# Side-chain swaps in a minibinder for a Mucilaginibacter protein

The target is a nucleotidyltransferase domain-containing protein from Mucilaginibacter.

Target sequence: MLTFNNRGLLIPENIIPSTLEEFEIEFAINEDKRSQLFEQYKLYCHSLKAVCDNKPITQWIDGSYVTKSKNPSDIDLVFFLDHETVKTKEKELKQFIYPQSMALYGIDAYIIVIYPHNNKYAYHTDADKAYWIDHFGNTKPNRSRKKIPKGFLEIII

Starting binder sequence: MSAVEFLDENADKLPEDLREKVKEFVEWVKEYGSKDPEKYGREMKRLMRLKFPDLEEKYKEKGQEEKLIILESIKGQYLR

Predicted complex (target, then binder):
């Protein structure tokens, strides 16, 4: 069960494990725009899984879609792929990241590339995770330059 | 490839002053990138604004469409 504060933001202010079923029930069935975006999201996930040989894919999901806001225009997410999959599937993956993912699906998406701990680039993964945790774990700065901490979803598809 | 990997692999194609800034940033990320995500994002944004048009022009001259597409995605990640 998902919980929101008085501003309509997810709580606790952390990464919130969830499921595709809970995501749909909590966000997709309460207005037409949200339902249309969710249908596109399902198509996106199905196609992405097919390109990645149906391996499990972890997503972090943020933006106005995972708030109480009315009529969000898109779904914001990042997803994790190992570095070899990113290398071998690079051309096919372009449809699943900005700008093509937005044009095709209404999904503002980027990849966090997973390098193994013994890889010379393992620190890239750590830096990117920290960046997105900070970015998704806060609202955009308001006029007083304050960022409000919030939760965001983690879903494995 | 990650955005940092892209910068690191293409640094030698940049003017010397920007090349040194990119290499300094890549070394900084090794120790501090996960510890200061706000600075990581801010410096990546600065690099994408200042001198990646030069790299973009070089890729256009050589017809390297794949690298142009990667650069567009990285710019979208940090400049929007």
């Amino acid at each position: 069960m998902l919980t929101f504060n008085n501003r309509g933001l997810l709580i606790p202010e952390n990464i919130i494990p969830s499921t595709l079923e809970e995501f749909e029930i909590e966000f997709a069935i309460n207005e037409d725009k949200r339902s249309q975006l969710f249908e596109q999201y399902k198509l996106y996930c199905h196609s992405l899984k097919a390109v990645c040989d149906n391996k499990p894919i972890t997503q972090w999901i943020d933006g106005s879609y995972v708030t109480k806001s009315k009529n969000p225009s898109d779904i914001d997410l990042v997803f994790f792929l190992d570095h070899e999959t990113v290398k071998t599937k690079e051309k096919e993956l372009k449809q699943f990241i900005y700008p093509q993912s937005m044009a095709l699906y209404g999904i503002d998406a980027y990849i966090i590339v997973i390098y193994p701990h013994n890889n010379k680039y393992a620190y890239h993964t750590d830096a990117d995770k920290a960046y997105w945790i900070d970015h998704f774990g806060n609202t955009k700065p308001n006029r007083s330059r304050k960022k409000i901490p919030k939760g965001f979803l983690e879903i494995i598809i | 490839m990650s955005a940092v990997e892209f910068l690191d692999e293409n640094a030698d194609k940049l003017p010397e002053d920007l090349r040194e800034k990119v290499k300094e940033f890549v070394e900084w990320v090794k120790e501090y990138g996960s510890k200061d995500p706000e600075k990581y994002g801010r410096e990546m944004k600065r690099l994408m604004r200042l001198k990646f048009p030069d790299l973009e022009e070089k890729y256009k001259e050589k017809g390297q469409e794949e690298k142009l597409i990667i650069l567009e995605s990285i710019k979208g990640q940090y400049l929007r």

All structures here are computed, and every gain, loss or tie in binding is a prediction rather than a measurement.

## The binder's two ends and its second helix

The binder's last residue, Arg80, lies against target Tyr98, forms a salt bridge with Asp108 and hydrogen-bonds to Tyr110. What happens on swapping arginine 80 to tyrosine?

Prediction: The mutant is predicted to bind far more weakly than the starting design, our baseline. It cannot be placed reliably on the target. Losing the positive charge opposite Asp108 probably hurts, and a rigid ring may fit poorly.

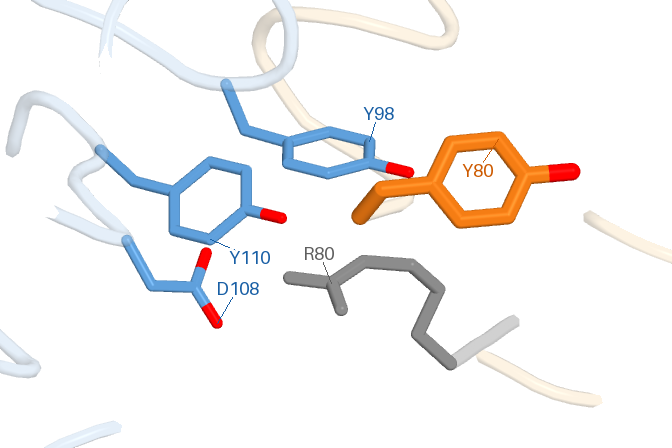
Arginine 80 to tyrosine, overlaid on the baseline pose by target Tyr98, Asp108 and Tyr110, with the old side chain gray, the new one orange and target residues blue. In every panel, a dashed line is a polar contact in that particular model; the discussion ignores those that don't recur across predictions.

Binder Lys30 in helix 2 touches target Tyr123, while the backbone of Gly76 in helix 4 hydrogen-bonds to target Tyr110. What about lysine 30 to valine with glycine 76 to phenylalanine?

Prediction: The pair is computed to be highly unfavorable. No dependable binding position emerges. A ring may not fit where glycine brings the backbone so close, though valine could also contribute.

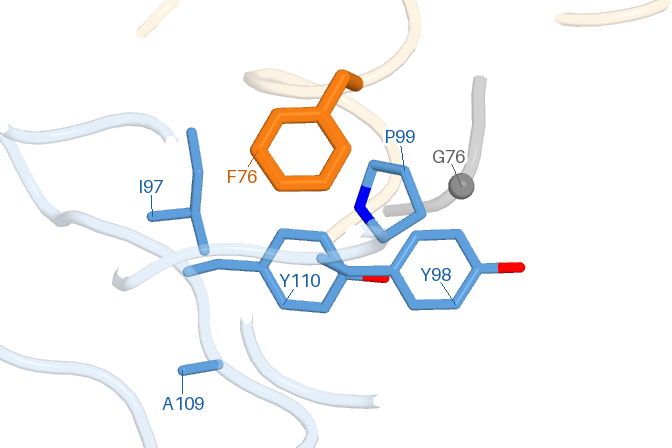
Glycine 76 to phenylalanine, overlaid on the baseline pose near target Ile97, Tyr98, Pro99 and Tyr110.

In binder helix 1, Glu5 hydrogen-bonds to target Tyr115 and touches Tyr121; Lys51 in helix 3 has no lasting target contact. How do glutamate 5 to glutamine and lysine 51 to leucine fare together?

Prediction: This mutant comes out ahead in the prediction and becomes the baseline. Gln5 keeps both partners and adds target His124, although binder Ser2 loses its backbone hydrogen bond to Tyr115. A neutral amide may suit this aromatic patch, or leucine may stabilize the binder's own helix.

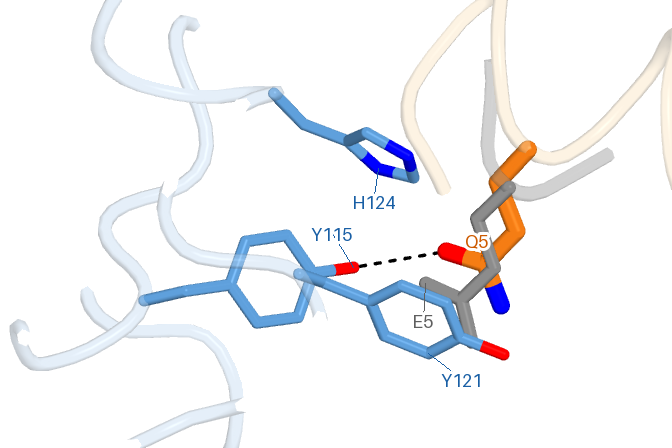
Glutamate 5 to glutamine, with target Tyr115, Tyr121 and His124.

Binder Arg80 still meets target Tyr98, Asp108 and Tyr110. What does arginine 80 to alanine do?

Prediction: The swap is predicted to impair binding. Ala80 makes no lasting contact, and a new one between binder Ile70 and target Lys94 does not compensate. Since alanine adds no bulk, arginine's own interactions appear to matter.

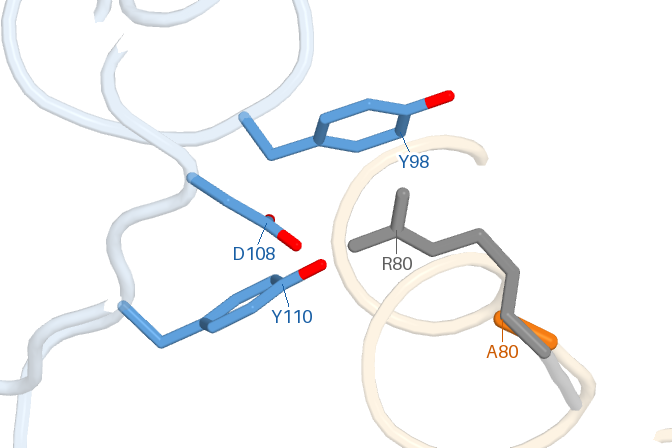
Arginine 80 to alanine, with target Tyr98, Asp108 and Tyr110.

## Across binder helices 2, 3 and 4

Binder Lys30 touches target Tyr123. In helix 4, Glu66 now pairs with target Lys94, and Glu72 rests on target Pro99. What follows from lysine 30 to alanine, glutamate 66 to tyrosine and glutamate 72 to isoleucine?

Prediction: The mutant falls far behind in the prediction. Ala30 still touches Tyr123, but the binder shifts: Tyr66 meets target His135, Ile72 loses contact, and binder Ser73 and Gly76 give up their hydrogen bonds to target Tyr98 and Tyr110. The glutamates may help position helix 4.

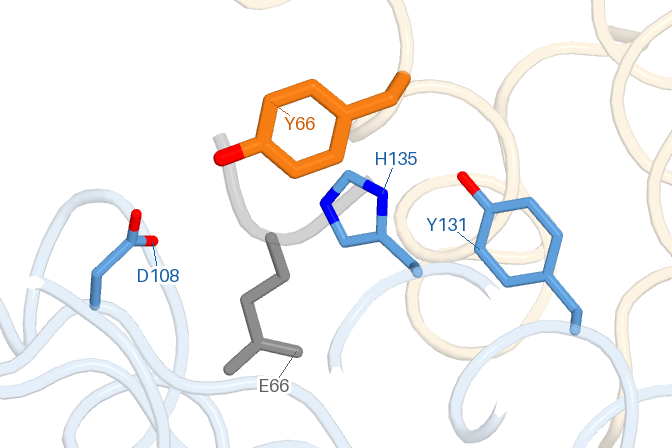
Glutamate 66 to tyrosine, with the old binder overlaid on the new pose near target Asp108, Tyr131 and His135.

Binder Glu38, in helix 3, sits near another negative charge, target Asp134. How does glutamate 38 to tyrosine change things?

Prediction: Binding is predicted to weaken. Tyr38 removes the like-charge pairing but finds no stable partner. Glutamate may offer something in return, since it pairs with target Lys147 in the starting model.

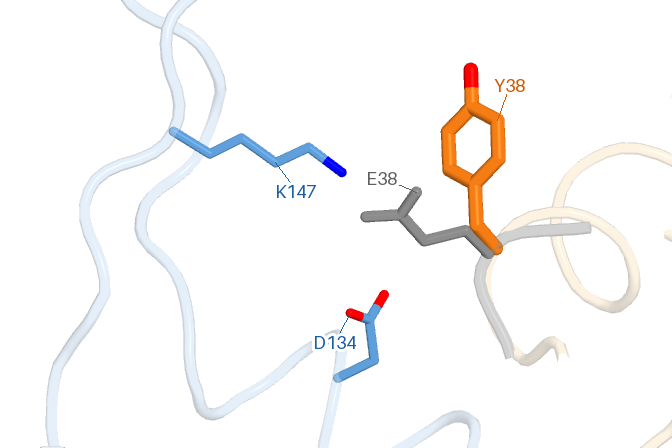
Glutamate 38 to tyrosine, with target Asp134 and Lys147.

Binder Lys30 touches target Tyr123, Glu38 neighbors Asp134, and Arg80 engages Tyr98, Asp108 and Tyr110. What if we combine lysine 30 to phenylalanine, glutamate 38 to glutamine and arginine 80 to lysine?

Prediction: Computed binding is about unchanged, and the baseline stays. Phe30 touches Tyr123, Gln38 hydrogen-bonds to Asp134, and Lys80 keeps the links to Asp108 and Tyr110 while losing Tyr98. Lysine seems to cover arginine's main role, although gains and losses could be cancelling.

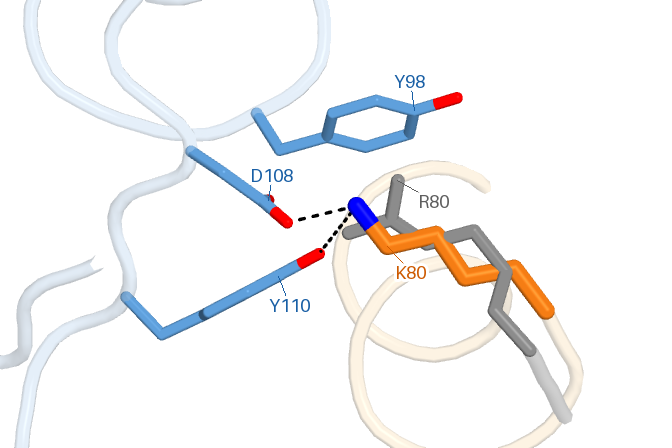
Arginine 80 to lysine, with target Tyr98, Asp108 and Tyr110.

Binder Ser34 in helix 2 touches target Asp126, and Glu72 touches Pro99. Binder Tyr40 in helix 3 lies against target Ala127 and Tyr131 and hydrogen-bonds to Asp128. What comes of serine 34 to glutamate, tyrosine 40 to valine and glutamate 72 to leucine?

Prediction: Together they are predicted to impair binding severely. Glu34 brings negative charge beside Asp126, Val40 loses contact, and Leu72 only grazes target Tyr98 and Pro99. Removing tyrosine's ring and hydroxyl is a plausible cause, though not tested alone.

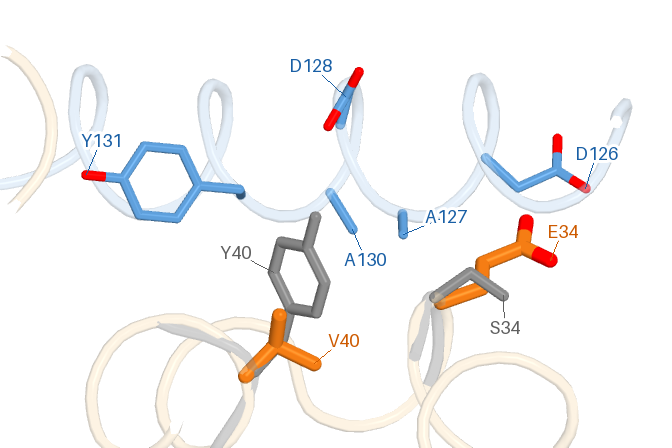
Serine 34 to glutamate and tyrosine 40 to valine, with target Asp126, Ala127, Asp128 and Tyr131.

Binder Val29 in helix 2 touches target Tyr123, and Glu38 lies near Asp134. How do valine 29 to leucine and glutamate 38 to proline perform?

Prediction: The pair is computed to be unfavorable. Leu29 additionally reaches target Ala127 and Pro38 touches Asp134, but binder Gln5 leaves target His124 and Gln77 loses its backbone hydrogen bond to target Tyr131. Either swap may slightly alter how the helices sit.

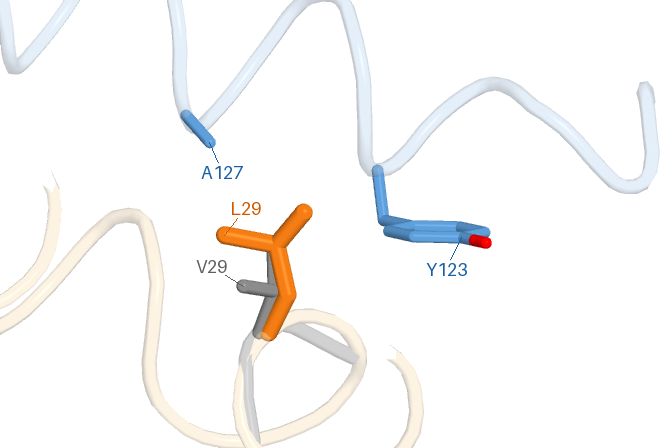
Valine 29 to leucine, with target Tyr123 and Ala127.

## Along the target helix from Tyr123 to Asp134

Binder Val4 touches target His124, while Pro37, early in helix 3, rests on Ala130 and Asp134. What is the effect of valine 4 to methionine with proline 37 to isoleucine?

Prediction: The mutant is predicted to bind more weakly. Met4 keeps His124 and Ile37 adds target Tyr131, yet hydrogen bonds from binder Ser2 to His124 and Tyr40 to target Asp128 disappear. The larger side chains may displace their neighbors.

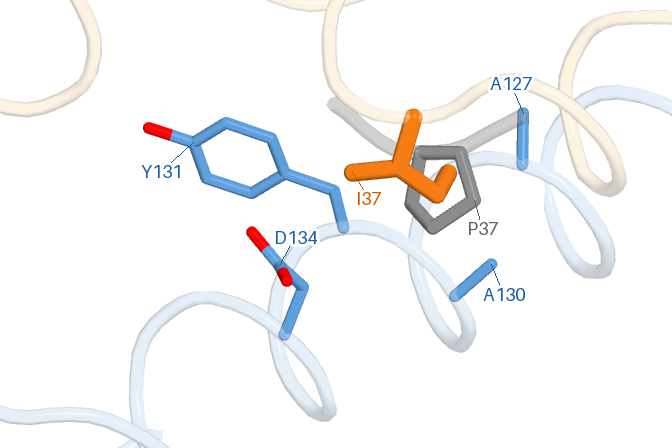
Proline 37 to isoleucine, with target Ala127, Ala130, Tyr131 and Asp134.

Binder Gly33 only brushes target Ala127, and Ser34 touches Asp126. What about glycine 33 to isoleucine plus serine 34 to arginine?

Prediction: This combination is computed to be strongly unfavorable. Ile33 contacts target Ala127 and Ala130, and Arg34 forms a salt bridge with Asp126, but binder Gln77 loses its backbone hydrogen bond to target Tyr110. Added bulk here may pry another part of the interface loose.

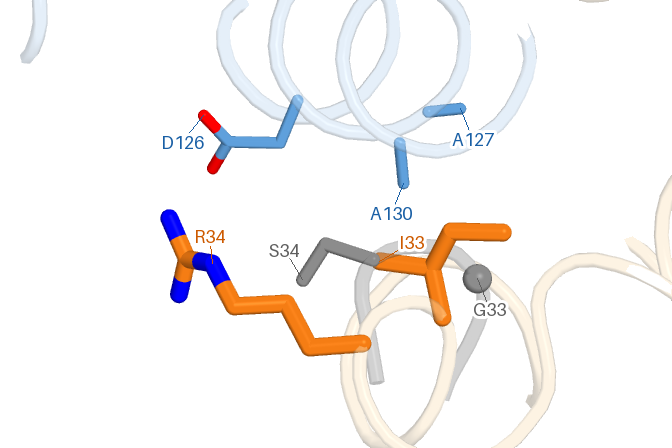
Glycine 33 to isoleucine and serine 34 to arginine, with target Asp126, Ala127 and Ala130.

Binder Ser34 meets target Asp126, and Tyr78 in helix 4 lies against target Tyr131. Where do serine 34 to histidine and tyrosine 78 to threonine leave the design?

Prediction: It comes out behind in the prediction. His34 still touches Asp126, but Thr78 loses Tyr131, as does the backbone of binder Gln77. Threonine is probably too short to replace the ring.

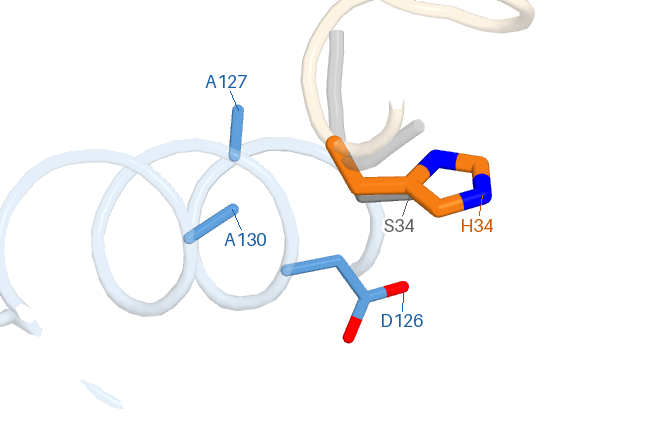
Serine 34 to histidine, with target Asp126, Ala127 and Ala130.

Binder Pro37 touches target Ala130 and Asp134, and Arg42 has no regular partner on the target. Binder Gln77 lies against target Tyr110 and Trp132, its backbone hydrogen-bonding to Tyr110 and Tyr131. What happens with proline 37 to serine, arginine 42 to lysine and glutamine 77 to arginine?

Prediction: Much weaker binding is predicted. Ser37 hydrogen-bonds to the Ala130 backbone, Lys42 stays clear of the target, and Arg77 gains a salt bridge with target Asp128 while losing the Tyr131 bond. These contacts hardly explain so large a drop.

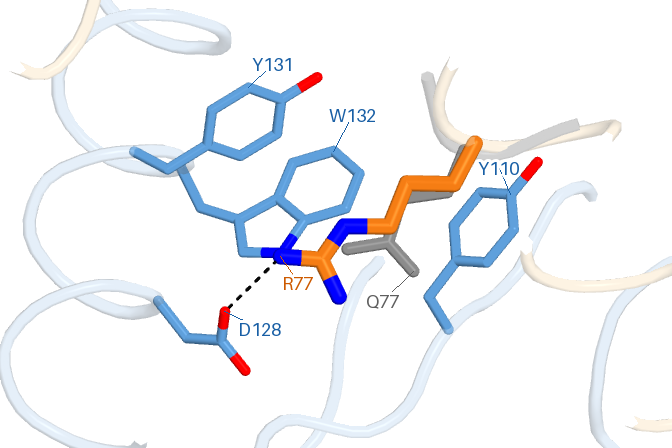
Glutamine 77 to arginine, with target Tyr110, Asp128, Tyr131 and Trp132.

Binder Ser34 touches target Asp126, and Glu66 forms a salt bridge with target Lys94. How do serine 34 to aspartate and glutamate 66 to asparagine fare?

Prediction: The mutant comes out roughly level in the prediction, so the baseline stands. Asp34 touches Asp126 despite their like charges, and Asn66 only skims target Lys91 and Lys94. The salt bridge seems dispensable, unless aspartate offsets its loss.

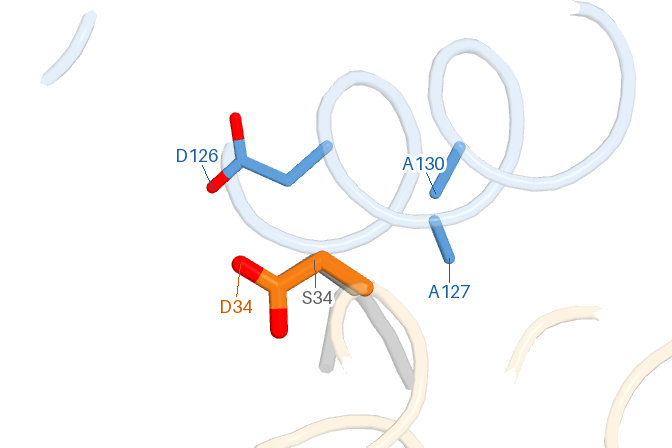
Serine 34 to aspartate, with target Asp126, Ala127 and Ala130.

## Binder helix 4 and the helices beside it

Binder Glu72 rests on target Pro99, and Tyr78 on Tyr131. What do glutamate 72 to tyrosine and tyrosine 78 to methionine do?

Prediction: They are predicted to impair binding greatly. Tyr72 only brushes target Tyr98, and Met78 makes no lasting contact. Binder Gln77 loses its backbone bonds to target Tyr110 and Tyr131, while Arg80 leaves Tyr98 and picks up target Asp76. The end of helix 4 appears to come unseated.

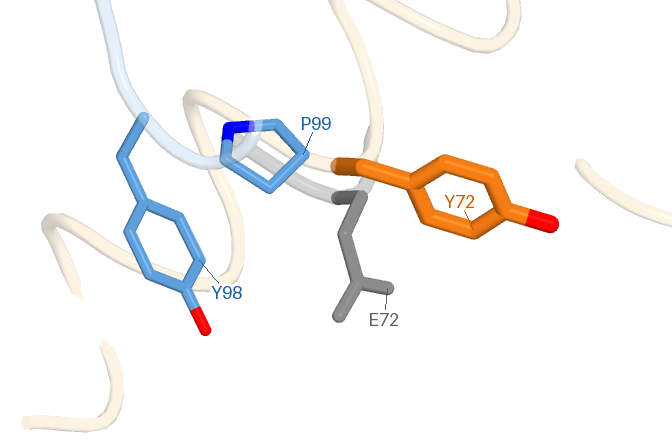
Glutamate 72 to tyrosine, with target Tyr98 and Pro99.

Binder Tyr78 touches target Tyr131, and Arg80 engages Tyr98, Asp108 and Tyr110. What about tyrosine 78 to lysine with arginine 80 to proline?

Prediction: The pair lands far behind in the prediction. The binder repositions, putting Lys78 against Tyr110 and Pro80 against Tyr131, and binder Ser73, Gly76 and Gln77 lose hydrogen bonds to Tyr98 or Tyr110. Removing both ring and arginine probably leaves this end unanchored.

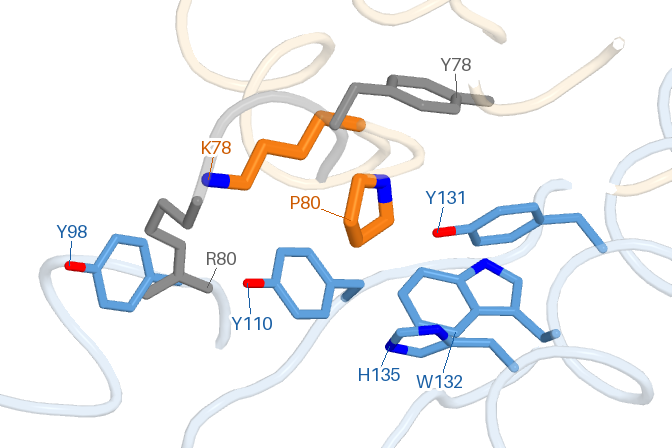
Tyrosine 78 to lysine and arginine 80 to proline, with the old binder overlaid on the new pose near target Tyr98, Tyr110 and Tyr131.

Binder Ser34 touches target Asp126, whereas Phe52 and Tyr59 in helix 3 have no consistent target contact. What results from serine 34 to aspartate, phenylalanine 52 to tyrosine and tyrosine 59 to leucine?

Prediction: The mutant is predicted to bind more tightly, and all three swaps enter the baseline. Asp34 again sits against Asp126, Tyr52 and Leu59 stay off the target, and binder Gln77 loses its backbone bond to target Tyr131. The contacts do not explain the gain, which might arise within the binder's fold.

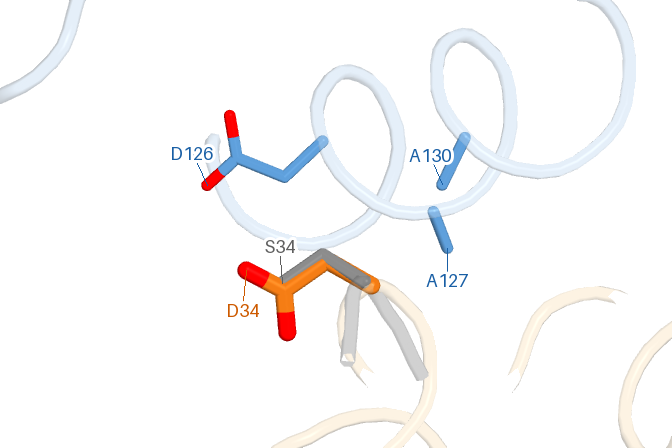
Serine 34 to aspartate, with target Asp126, Ala127 and Ala130.

Binder Tyr78 lies against target Tyr131. What is the effect of tyrosine 78 to phenylalanine?

Prediction: This swap is computed to be favorable and is kept. Phe78 preserves the ring contact, and binder Gln77 now also rests against Tyr131. The ring seems to be what counts, while the hydroxyl may be costly to shield from water.

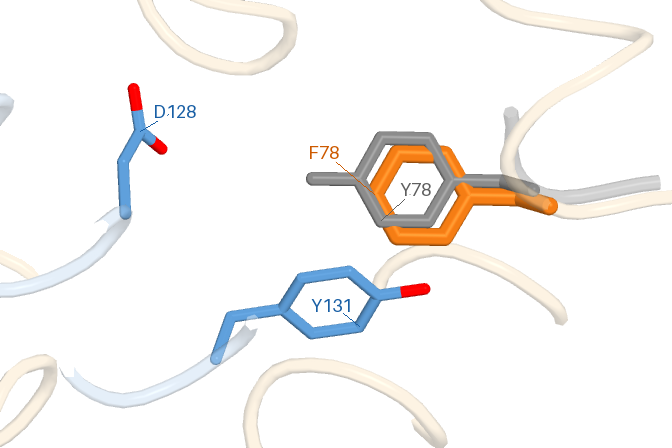
Tyrosine 78 to phenylalanine, with target Asp128 and Tyr131.

## What this target wants from a binder

That last mutant is the best overall and is predicted to bind far more tightly than the starting design. It carries Gln5, Asp34, Leu51, Tyr52, Leu59 and Phe78.

Final binder sequence: MSAVQFLDENADKLPEDLREKVKEFVEWVKEYGDKDPEKYGREMKRLMRLLYPDLEEKLKEKGQEEKLIILESIKGQFLR

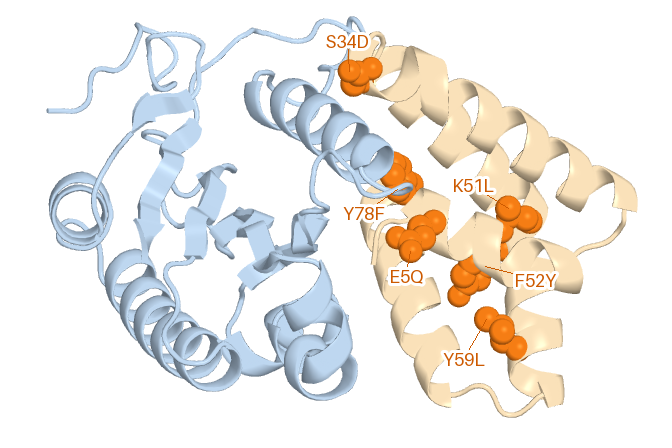
The final complex, with the target pale blue, the binder pale orange and side chains that differ from the start as orange spheres.

The clearest preferences lie at the binder's C-terminal end. The predictions favor a long, positive side chain at 80 opposite target Asp108, and an aromatic ring at 78, preferably phenylalanine, against target Tyr131.

Evidence elsewhere comes mostly from combined swaps. It favors keeping binder Gly76 and Gln77 against target Tyr110, Glu72 by target Pro99, and Pro37 and Tyr40 along the target helix bearing Asp128 and Tyr131. Binder position 5 accepts glutamine beside target Tyr115, and 34 accepts a short side chain, even an acidic one. Glutamate or glutamine appears suitable at 38.

The predictions argue against bulk at the binder's glycines 33 and 76, tyrosine at 38, and swaps that disturb helix 4's hydrogen bonds to target Tyr98 and Tyr110. An added salt bridge is no guarantee of better predicted binding.